# Reading an Antibody Interface, One Change at a Time

## The target and its site

The target is a DUF4258 domain-containing protein from Hyphomicrobiales; the sequence here may be one domain of it. "DUF" marks a domain of unknown function. The binder is an antibody Fv, a heavy and a light variable domain.

Target sequence: MLKPVVYTDHANTVLLDRGLNPASVERVLREPQWIEPDRIDPAVVRYFGAVPERDGRYLRVAAVETPVNFRIASVFLDRRARPK

Starting design: VH: QVQLLQSGAELVRPGSSVKISCKASGYTSYVQFFHWVKQRPGQGLEWIGQIFLNSGKAHYNGNFRDKATLTADKSSSTAYMHLSSLTSEDSAVYFCARLDPPLGAFLYWGQGTLVTVSA VL: DIQMTQSPASLSVSVGETVTITCRASENIEDLLIWYQQKQGKSPQLLVYAASKLADGVPSRFSGSGSGTQYSLKINSLQSEDFGSYYCQHNHGGQHTFGAGTKLEIK

Modelled complex:
Amino acid sequence: MLKPVVYTDHANTVLLDRGLNPASVERVLREPQWIEPDRIDPAVVRYFGAVPERDGRYLRVAAVETPVNFRIASVFLDRRARPK
Amino acid sequence: QVQLLQSGAELVRPGSSVKISCKASGYTSYVQFFHWVKQRPGQGLEWIGQIFLNSGKAHYNGNFRDKATLTADKSSSTAYMHLSSLTSEDSAVYFCARLDPPLGAFLYWGQGTLVTVSA
Amino acid sequence: DIQMTQSPASLSVSVGETVTITCRASENIEDLLIWYQQKQGKSPQLLVYAASKLADGVPSRFSGSGSGTQYSLKINSLQSEDFGSYYCQHNHGGQHTFGAGTKLEIK
Repeated sequence: MLKPVVYTDHANTVLLDRGLNPASVERVLREPQWIEPDRIDPAVVRYFGAVPERDGRYLRVAAVETPVNFRIASVFLDRRARPK
Repeated sequence: QVQLLQSGAELVRPGSSVKISCKASGYTSYVQFFHWVKQRPGQGLEWIGQIFLNSGKAHYNGNFRDKATLTADKSSSTAYMHLSSLTSEDSAVYFCARLDPPLGAFLYWGQGTLVTVSA
Repeated sequence: DIQMTQSPASLSVSVGETVTITCRASENIEDLLIWYQQKQGKSPQLLVYAASKLADGVPSRFSGSGSGTQYSLKINSLQSEDFGSYYCQHNHGGQHTFGAGTKLEIK
């Protein structure tokens, strides 16, 4: 059973501005390549995965996992966020 | 409470292989990575690799690419590590560990599995 | 890959003394620096995460500091139970590299 993904108004605005498909965001959340804690909010985790439609850039999805959903805090295409 | 229970000690001959397991319980996160760490007697910790439980996709330390193969069984929340072509350098304690996502650190460790490679 | 240089390799100190162990990364690891303690024959235990935050149950005599490429673990007023090995680690960029370790021997 897949947890639903809930977007804030801010996150939706970023998706539109960057031309990002919600399906790509959800793929990264459900099958991340790696994760890191958020530096500011201890409840937030950063999920990373490649986005093939963007020349293999990494998508950074900041989200809170609750018992019932993922709440998206921010989304960012990070040209420097790759496995080293 | 989170627990990682590893399979028991192994005594094996050079040239053989071994498969050890790590069973997780008590996790509440949907996103689950198992990590493996090697420690030779009197030596430091060395990261071997990680496996994502849901997809079975693994990523390895290059030093272990030809030595270790990681697999996972999602239904039992169990990770496995297969070590091949064993030599005396493979004699070590092998730990499994789970990263706590908000901490970004290996908070949960198994008890370790001793592998002894002896003629 | 990001290299981790931990020093010193070993220390012999008395109970009550203050100890500093250092860890240097070959590039910025964005405070994704972790410290572990390992007692002989046991699994590692988390001490510090995010460079400076103490894990639950860790005594306040332990503190972590640093940023960028330079990090330290400080142990004030050493206790006999602090004997063991200490490891730094980074988890930046999907890498999971440990420092070589510091063996702390108490006289």

Residues are numbered sequentially along each chain. Every structure and every verdict below is computed from models; nothing here has been measured.

The site centres on a target stretch from Glu31 to Pro37, with Val45 and Tyr47 beside it. It mixes greasy residues (Pro32, Ile35, Val45) with charged ones (Glu31, Glu36, Arg39). In the starting design, heavy Tyr30 lies against target Leu2 and Phe70, heavy Phe52 covers Arg30 to Pro32, and the tip of the third heavy loop meets Ile35 and Val45. On the light chain, Asp31 pairs with Arg39, while His92 and Gly93 hydrogen-bond to Glu36.

Each variant below changes the working design, meaning the best one so far. Try to guess each answer before reading on.

## Heavy-chain loops near Glu31 and Glu65

Could heavy S55D weaken the interaction with the target?

Prediction: Yes, it likely weakens it, so the working design stays as it is. Ser55, in the second heavy loop, only grazes target Glu31. With Asp55 the model finds no dependable placement. A likely reason is charge: an acid now sits near another acid.

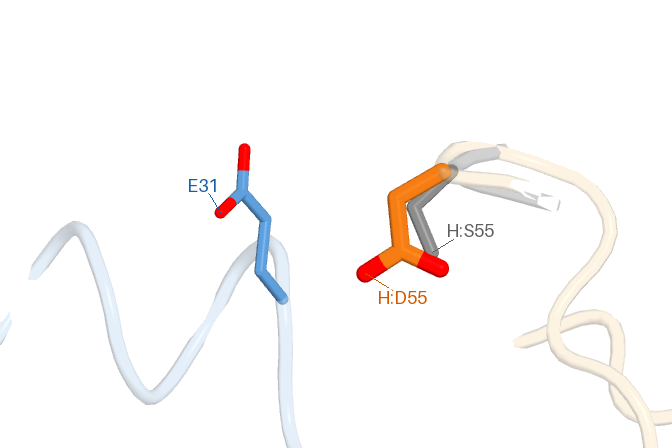
Close-up of heavy S55D, with target Glu31 drawn; old side chain gray, new one orange, target blue. Each close-up shows one of several predicted models, with close polar atoms joined by dashes; a bond that most other predictions lack is treated as absent in the text.

Kindly let me know what you would expect heavy S29K together with heavy S55R to do to the strength of binding, if anything.

Prediction: Probably weaken it, and by a lot; neither change is kept. Ser29 hydrogen-bonds to target Glu65, and Ser55 lightly touches Glu31. Basic side chains near two acids look sensible on paper, yet neither gets a trustworthy position. The contacts don't explain why, or which change matters more.

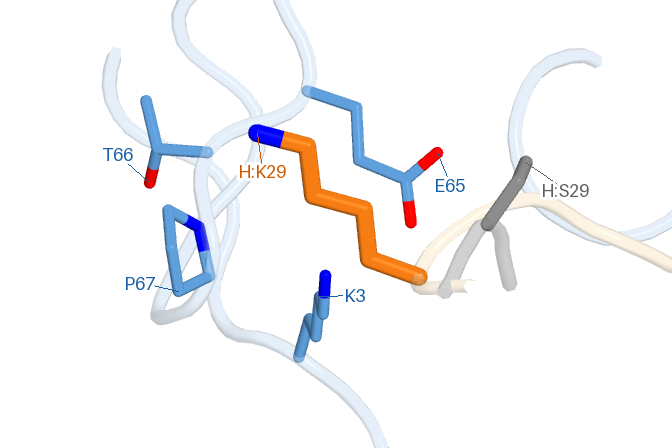
Close-up of heavy S29K laid onto the earlier design's pose, with target Lys3, Glu65, Thr66 and Pro67 drawn.

## The light chain's third loop and its surroundings

Is the light H96F variant a poorer binder of the target than the working design?

Prediction: No, an equivalent binder, and the working design keeps His96. Neither His96 nor Phe96 makes a lasting contact with the target, which probably explains the small effect. Nearby, light Gly93 gains a backbone-to-backbone hydrogen bond with target Lys84, with no clear benefit.

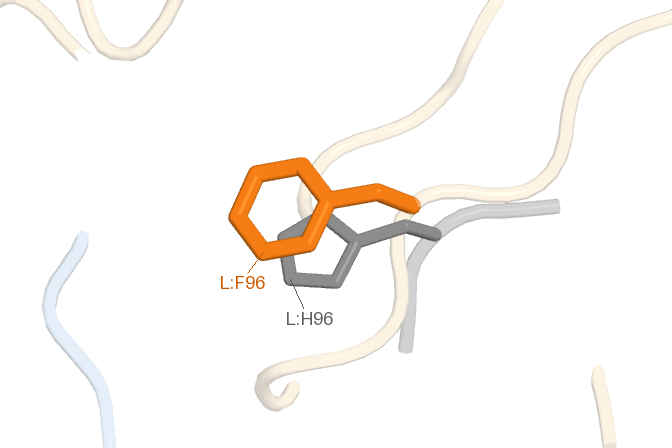
Close-up of light H96F, where no target residue is close enough to be drawn.

Could heavy F33D combined with light G94E weaken the interaction with the target?

Prediction: Yes, it likely weakens it severely, and both changes are dropped. Phe33 lies on target Pro32 and Gln33; Gly94 lightly meets Trp34 and Glu36. Neither new side chain is placed reliably. Both changes add negative charge to a site that already holds Glu31 and Glu36, a plausible handicap, but the pair cannot be separated.

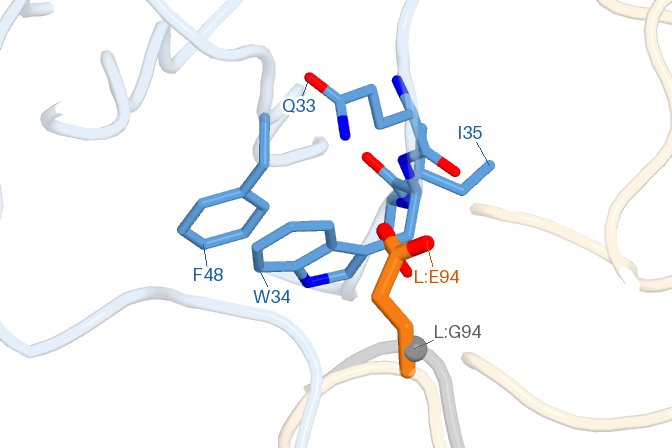
Close-up of light G94E laid onto the earlier design's pose, with target Gln33, Trp34, Ile35 and Phe48 drawn.

Kindly let me know what you would expect heavy L103R together with light G93V to do to the strength of binding, if anything.

Prediction: Probably strengthen it, so both changes enter the working design. Locally little moves: Arg103 grazes target Pro37 just as Leu103 did, and Val93 keeps the backbone hydrogen bond to Glu36. The gains lie elsewhere. The heavy Tyr30 side chain now hydrogen-bonds to the backbone of target Arg30, and light Glu27 forms a salt bridge with Arg82. Those contacts may account for the improvement, but neither change can claim it alone.

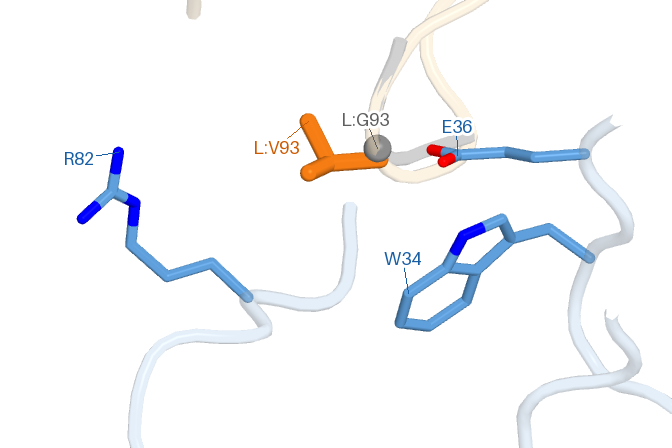
Close-up of light G93V, with target Trp34, Glu36 and Arg82 drawn.

## From the third heavy loop to the light chain and back

Is the heavy P101I variant a poorer binder of the target than the working design?

Prediction: Yes, a much poorer binder, and Pro101 stays. Oddly, Ile101 still rests on target Ile35 and Val45, as proline did. The losses are at a distance: heavy Tyr30 gives up its backbone hydrogen bond to Glu65 and its packing on Phe70, and heavy Val31 leaves Tyr47. The inference is that the change disturbs the wider fit rather than its own contacts.

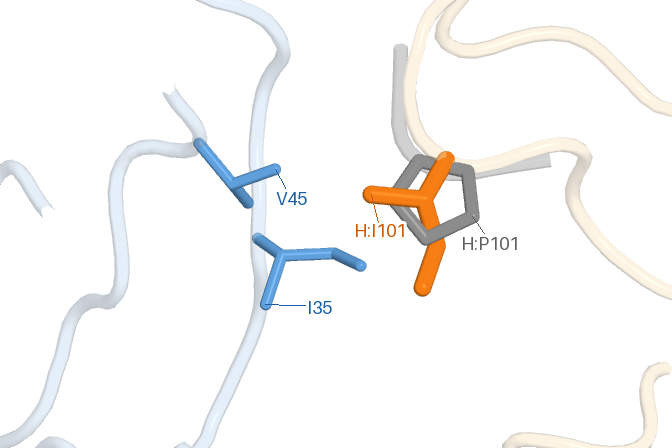
Close-up of heavy P101I in this working design, with target Ile35 and Val45 drawn.

Could light N91Y weaken the interaction with the target?

Prediction: Yes, it likely weakens it greatly, and Asn91 is retained. Asn91 makes only slight contact with target Glu36, while Tyr91 has no dependable placement. Tyrosine is much larger, so crowding is a reasonable guess.

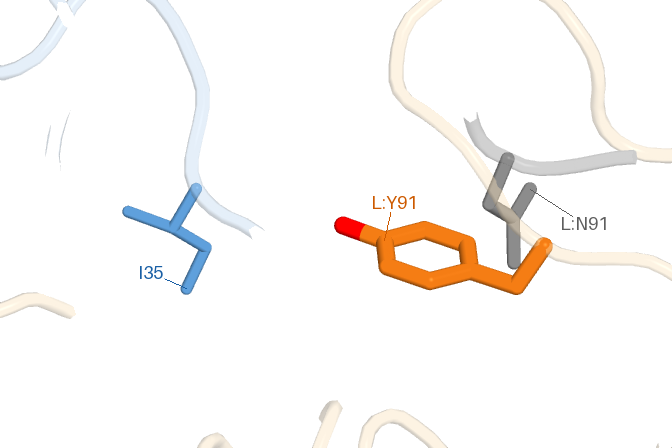
Close-up of light N91Y, with target Ile35 drawn.

Kindly let me know what you would expect light H92Y to do to the strength of binding, if anything.

Prediction: Probably nothing much, and His92 remains in the working design. His92 hydrogen-bonds to target Glu36; Tyr92 merely brushes it. The model therefore seems to tolerate losing this one bond, at least when another aromatic side chain takes its place.

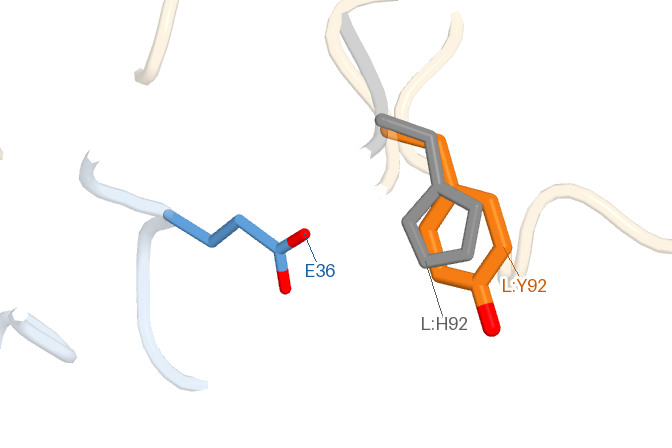
Close-up of light H92Y, with target Glu36 drawn.

Is the variant with heavy Y30V and heavy F52V a poorer binder of the target than the working design?

Prediction: No, an equivalent binder, so neither change is carried forward. Val30 loses the side-chain hydrogen bond to the backbone of target Arg30 but keeps Phe70 and the backbone bond to Glu65, and it reaches Lys3. Val52 retains only a faint touch on Pro32. Meanwhile heavy Val31 shifts from Ile35 onto Arg30 and Pro32, which may offset the losses.

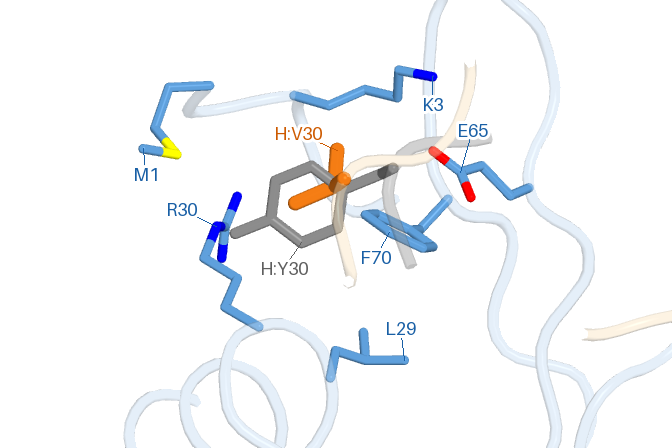
Close-up of heavy Y30V, with target Met1, Lys3, Leu29, Arg30, Glu65 and Phe70 drawn.

## The light chain between Glu36 and Arg39

Could light H92S combined with light V93D weaken the interaction with the target?

Prediction: Yes, it likely weakens it badly, and His92 and Val93 both stay. Ser92 loses the hydrogen bond to target Glu36, and Asp93 loses the backbone one, skimming Arg82, Pro83 and Lys84 instead. The heavy Tyr30 bond to Arg30 and the light Glu27 salt bridge with Arg82 vanish too. Since H92Y gave up its bond at little cost, Asp93 is the likelier culprit, though this pair doesn't prove it.

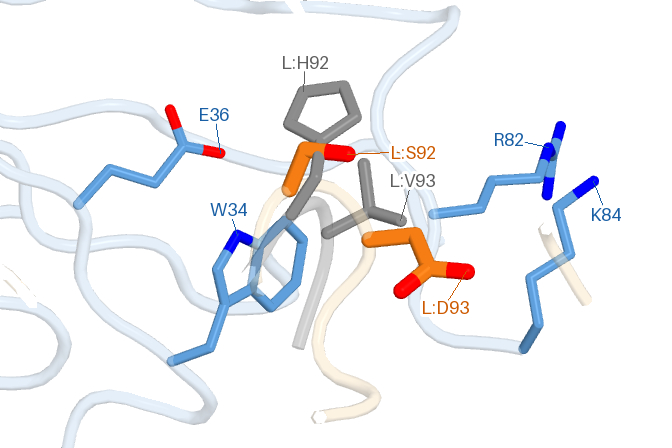
Close-up of light H92S and V93D, with target Trp34, Glu36, Arg82 and Lys84 drawn.

Kindly let me know what you would expect light L32F to do to the strength of binding, if anything.

Prediction: Probably weaken it, so Leu32 is kept. Leu32 sits on target Glu36 and Pro37; Phe32 moves to Pro37 and Arg39. Light Glu30 gains a salt bridge with Arg46, but light Glu27 loses its own with Arg82, and heavy Tyr30 and Ser55 lose contacts with Arg30 and Glu31. The bulkier ring may shift the binder enough to cost more than it brings.

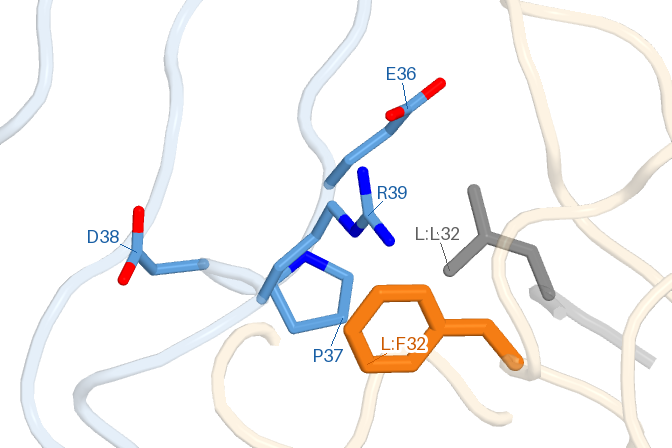
Close-up of light L32F, with target Glu36, Pro37, Asp38 and Arg39 drawn.

## The heavy chain's central contacts

Is the heavy F33S variant a poorer binder of the target than the working design?

Prediction: No, it is a better binder, and Ser33 joins the working design. Phe33 lies on target Pro32 and Ile35, whereas Ser33 has no lasting contact at all. Heavy Tyr30 resettles: it packs on Lys3 and Leu29 and its side chain hydrogen-bonds to the backbone of Lys3, while bonds to Glu65 and Arg30 are lost. Perhaps the smaller residue leaves room for this rearrangement.

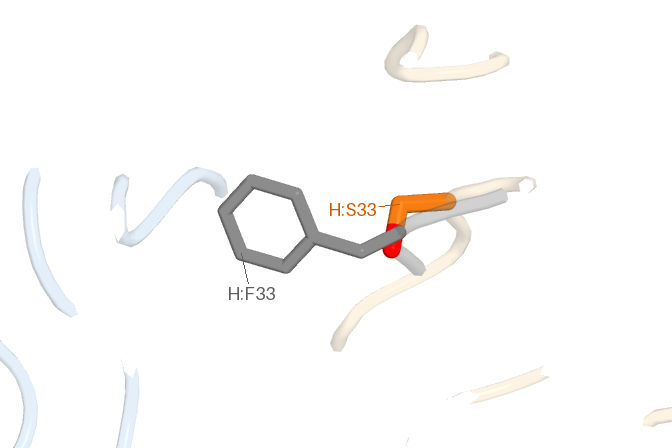
Close-up of heavy F33S, with the old binder laid onto the new pose and no target residue close enough to be drawn.

Could heavy G104H weaken the interaction with the target?

Prediction: Yes, it likely weakens it sharply, and Gly104 stays. Glycine just touches target Pro37, and His104 cannot be placed with confidence. The added bulk is the simplest suspect.

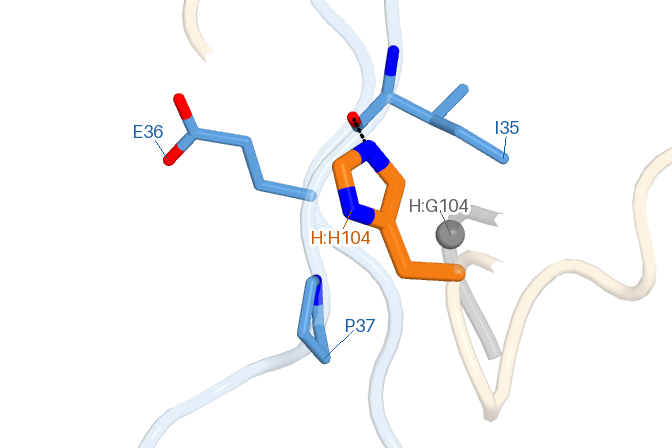
Close-up of heavy G104H, with target Ile35, Glu36 and Pro37 drawn.

Kindly let me know what you would expect heavy F52V together with heavy P101N to do to the strength of binding, if anything.

Prediction: Probably weaken it, and heavily; both changes are set aside. Phe52 covers target Glu31 and Pro32, and Pro101 rests on Ile35. Neither replacement settles into a reliable position. Polar Asn101 suits greasy Ile35 poorly, a possible cause, but the two changes came together.

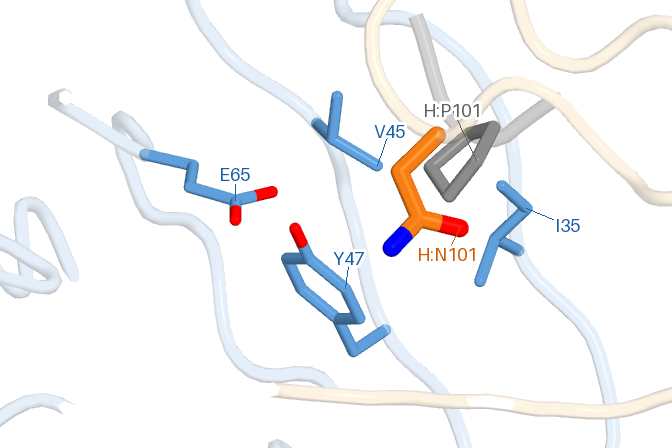
Close-up of heavy P101N, with target Ile35, Val45, Tyr47 and Glu65 drawn.

Is the variant with heavy F52L and heavy S55D a poorer binder of the target than the working design?

Prediction: Yes, a far poorer binder, and Phe52 and Ser55 are kept. Ser55 now hydrogen-bonds to target Glu31 through both its backbone and its side chain, and Phe52 lies on Glu31 and Pro32. Neither new residue is placed reliably. Asp55 again sets acid against acid, though the share due to Leu52 is unknown.

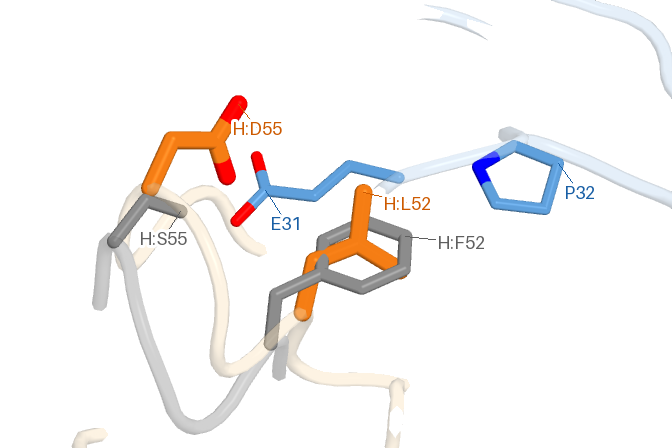
Close-up of heavy F52L and S55D laid onto the earlier design's pose, with target Glu31 and Pro32 drawn.

Could heavy P101I, now alongside Ser33, weaken the interaction with the target?

Prediction: Unlikely; it should strengthen it, and Ile101 enters the working design. Pro101 rests on target Ile35 alone, while Ile101 reaches Ile35, Val45 and Tyr47. That wider hydrophobic contact may outweigh the loss of heavy Trp47 against Lys84 and light Leu32 against Pro37. The same change did badly when residue 33 was phenylalanine, so its value depends on its surroundings.

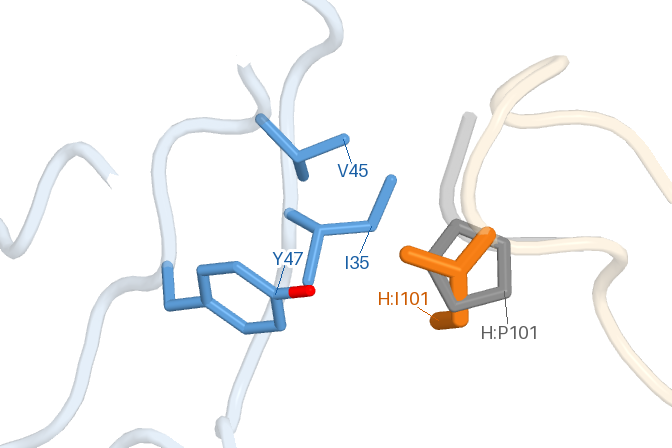
Close-up of heavy P101I alongside Ser33, with target Ile35, Val45 and Tyr47 drawn.

## What this target wants from a binder

The best design overall carries heavy F33S, P101I and L103R with light G93V, and is predicted to bind far better than the start.

Final design: VH: QVQLLQSGAELVRPGSSVKISCKASGYTSYVQSFHWVKQRPGQGLEWIGQIFLNSGKAHYNGNFRDKATLTADKSSSTAYMHLSSLTSEDSAVYFCARLDIPRGAFLYWGQGTLVTVSA VL: DIQMTQSPASLSVSVGETVTITCRASENIEDLLIWYQQKQGKSPQLLVYAASKLADGVPSRFSGSGSGTQYSLKINSLQSEDFGSYYCQHNHVGQHTFGAGTKLEIK

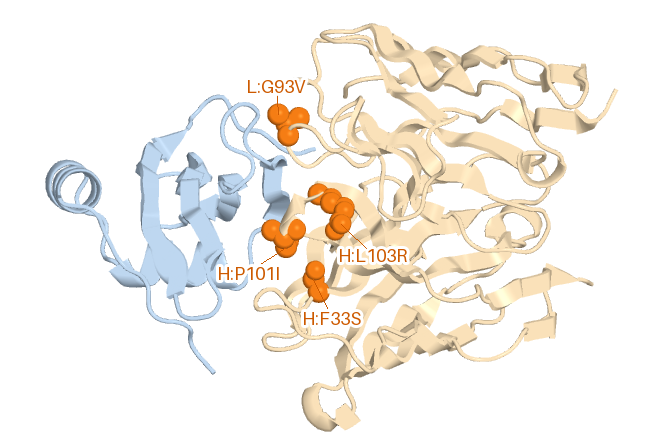
The whole final complex, target pale blue and binder pale orange, with side chains that differ from the start as orange spheres.

On the heavy chain, the predictions favor a hydrophobic residue at 101 against target Ile35, Val45 and Tyr47, with isoleucine helping only once residue 33 is small. Tyr30 works as an adaptable aromatic anchor near Lys3 and Phe70, though valine there, paired with F52V, scarcely changed the outcome. Ser55 suits Glu31 as a small, polar, uncharged residue: aspartate alone hurt, and arginine failed alongside another change. Phe52 covers Glu31 and Pro32, but its own worth was never isolated.

On the light chain, Leu32 is preferred to phenylalanine, and Val93 offers its backbone to Glu36. His92 bonds to Glu36, yet tyrosine serves about as well. Glu30 and Asp31 form salt bridges with Arg39 in the final model, though neither was varied.

What the predictions advise against is bulk at light Asn91 or heavy Gly104, and, less certainly, added acids around Glu31 and Glu36. They also favor retesting a failed change once its neighbours differ.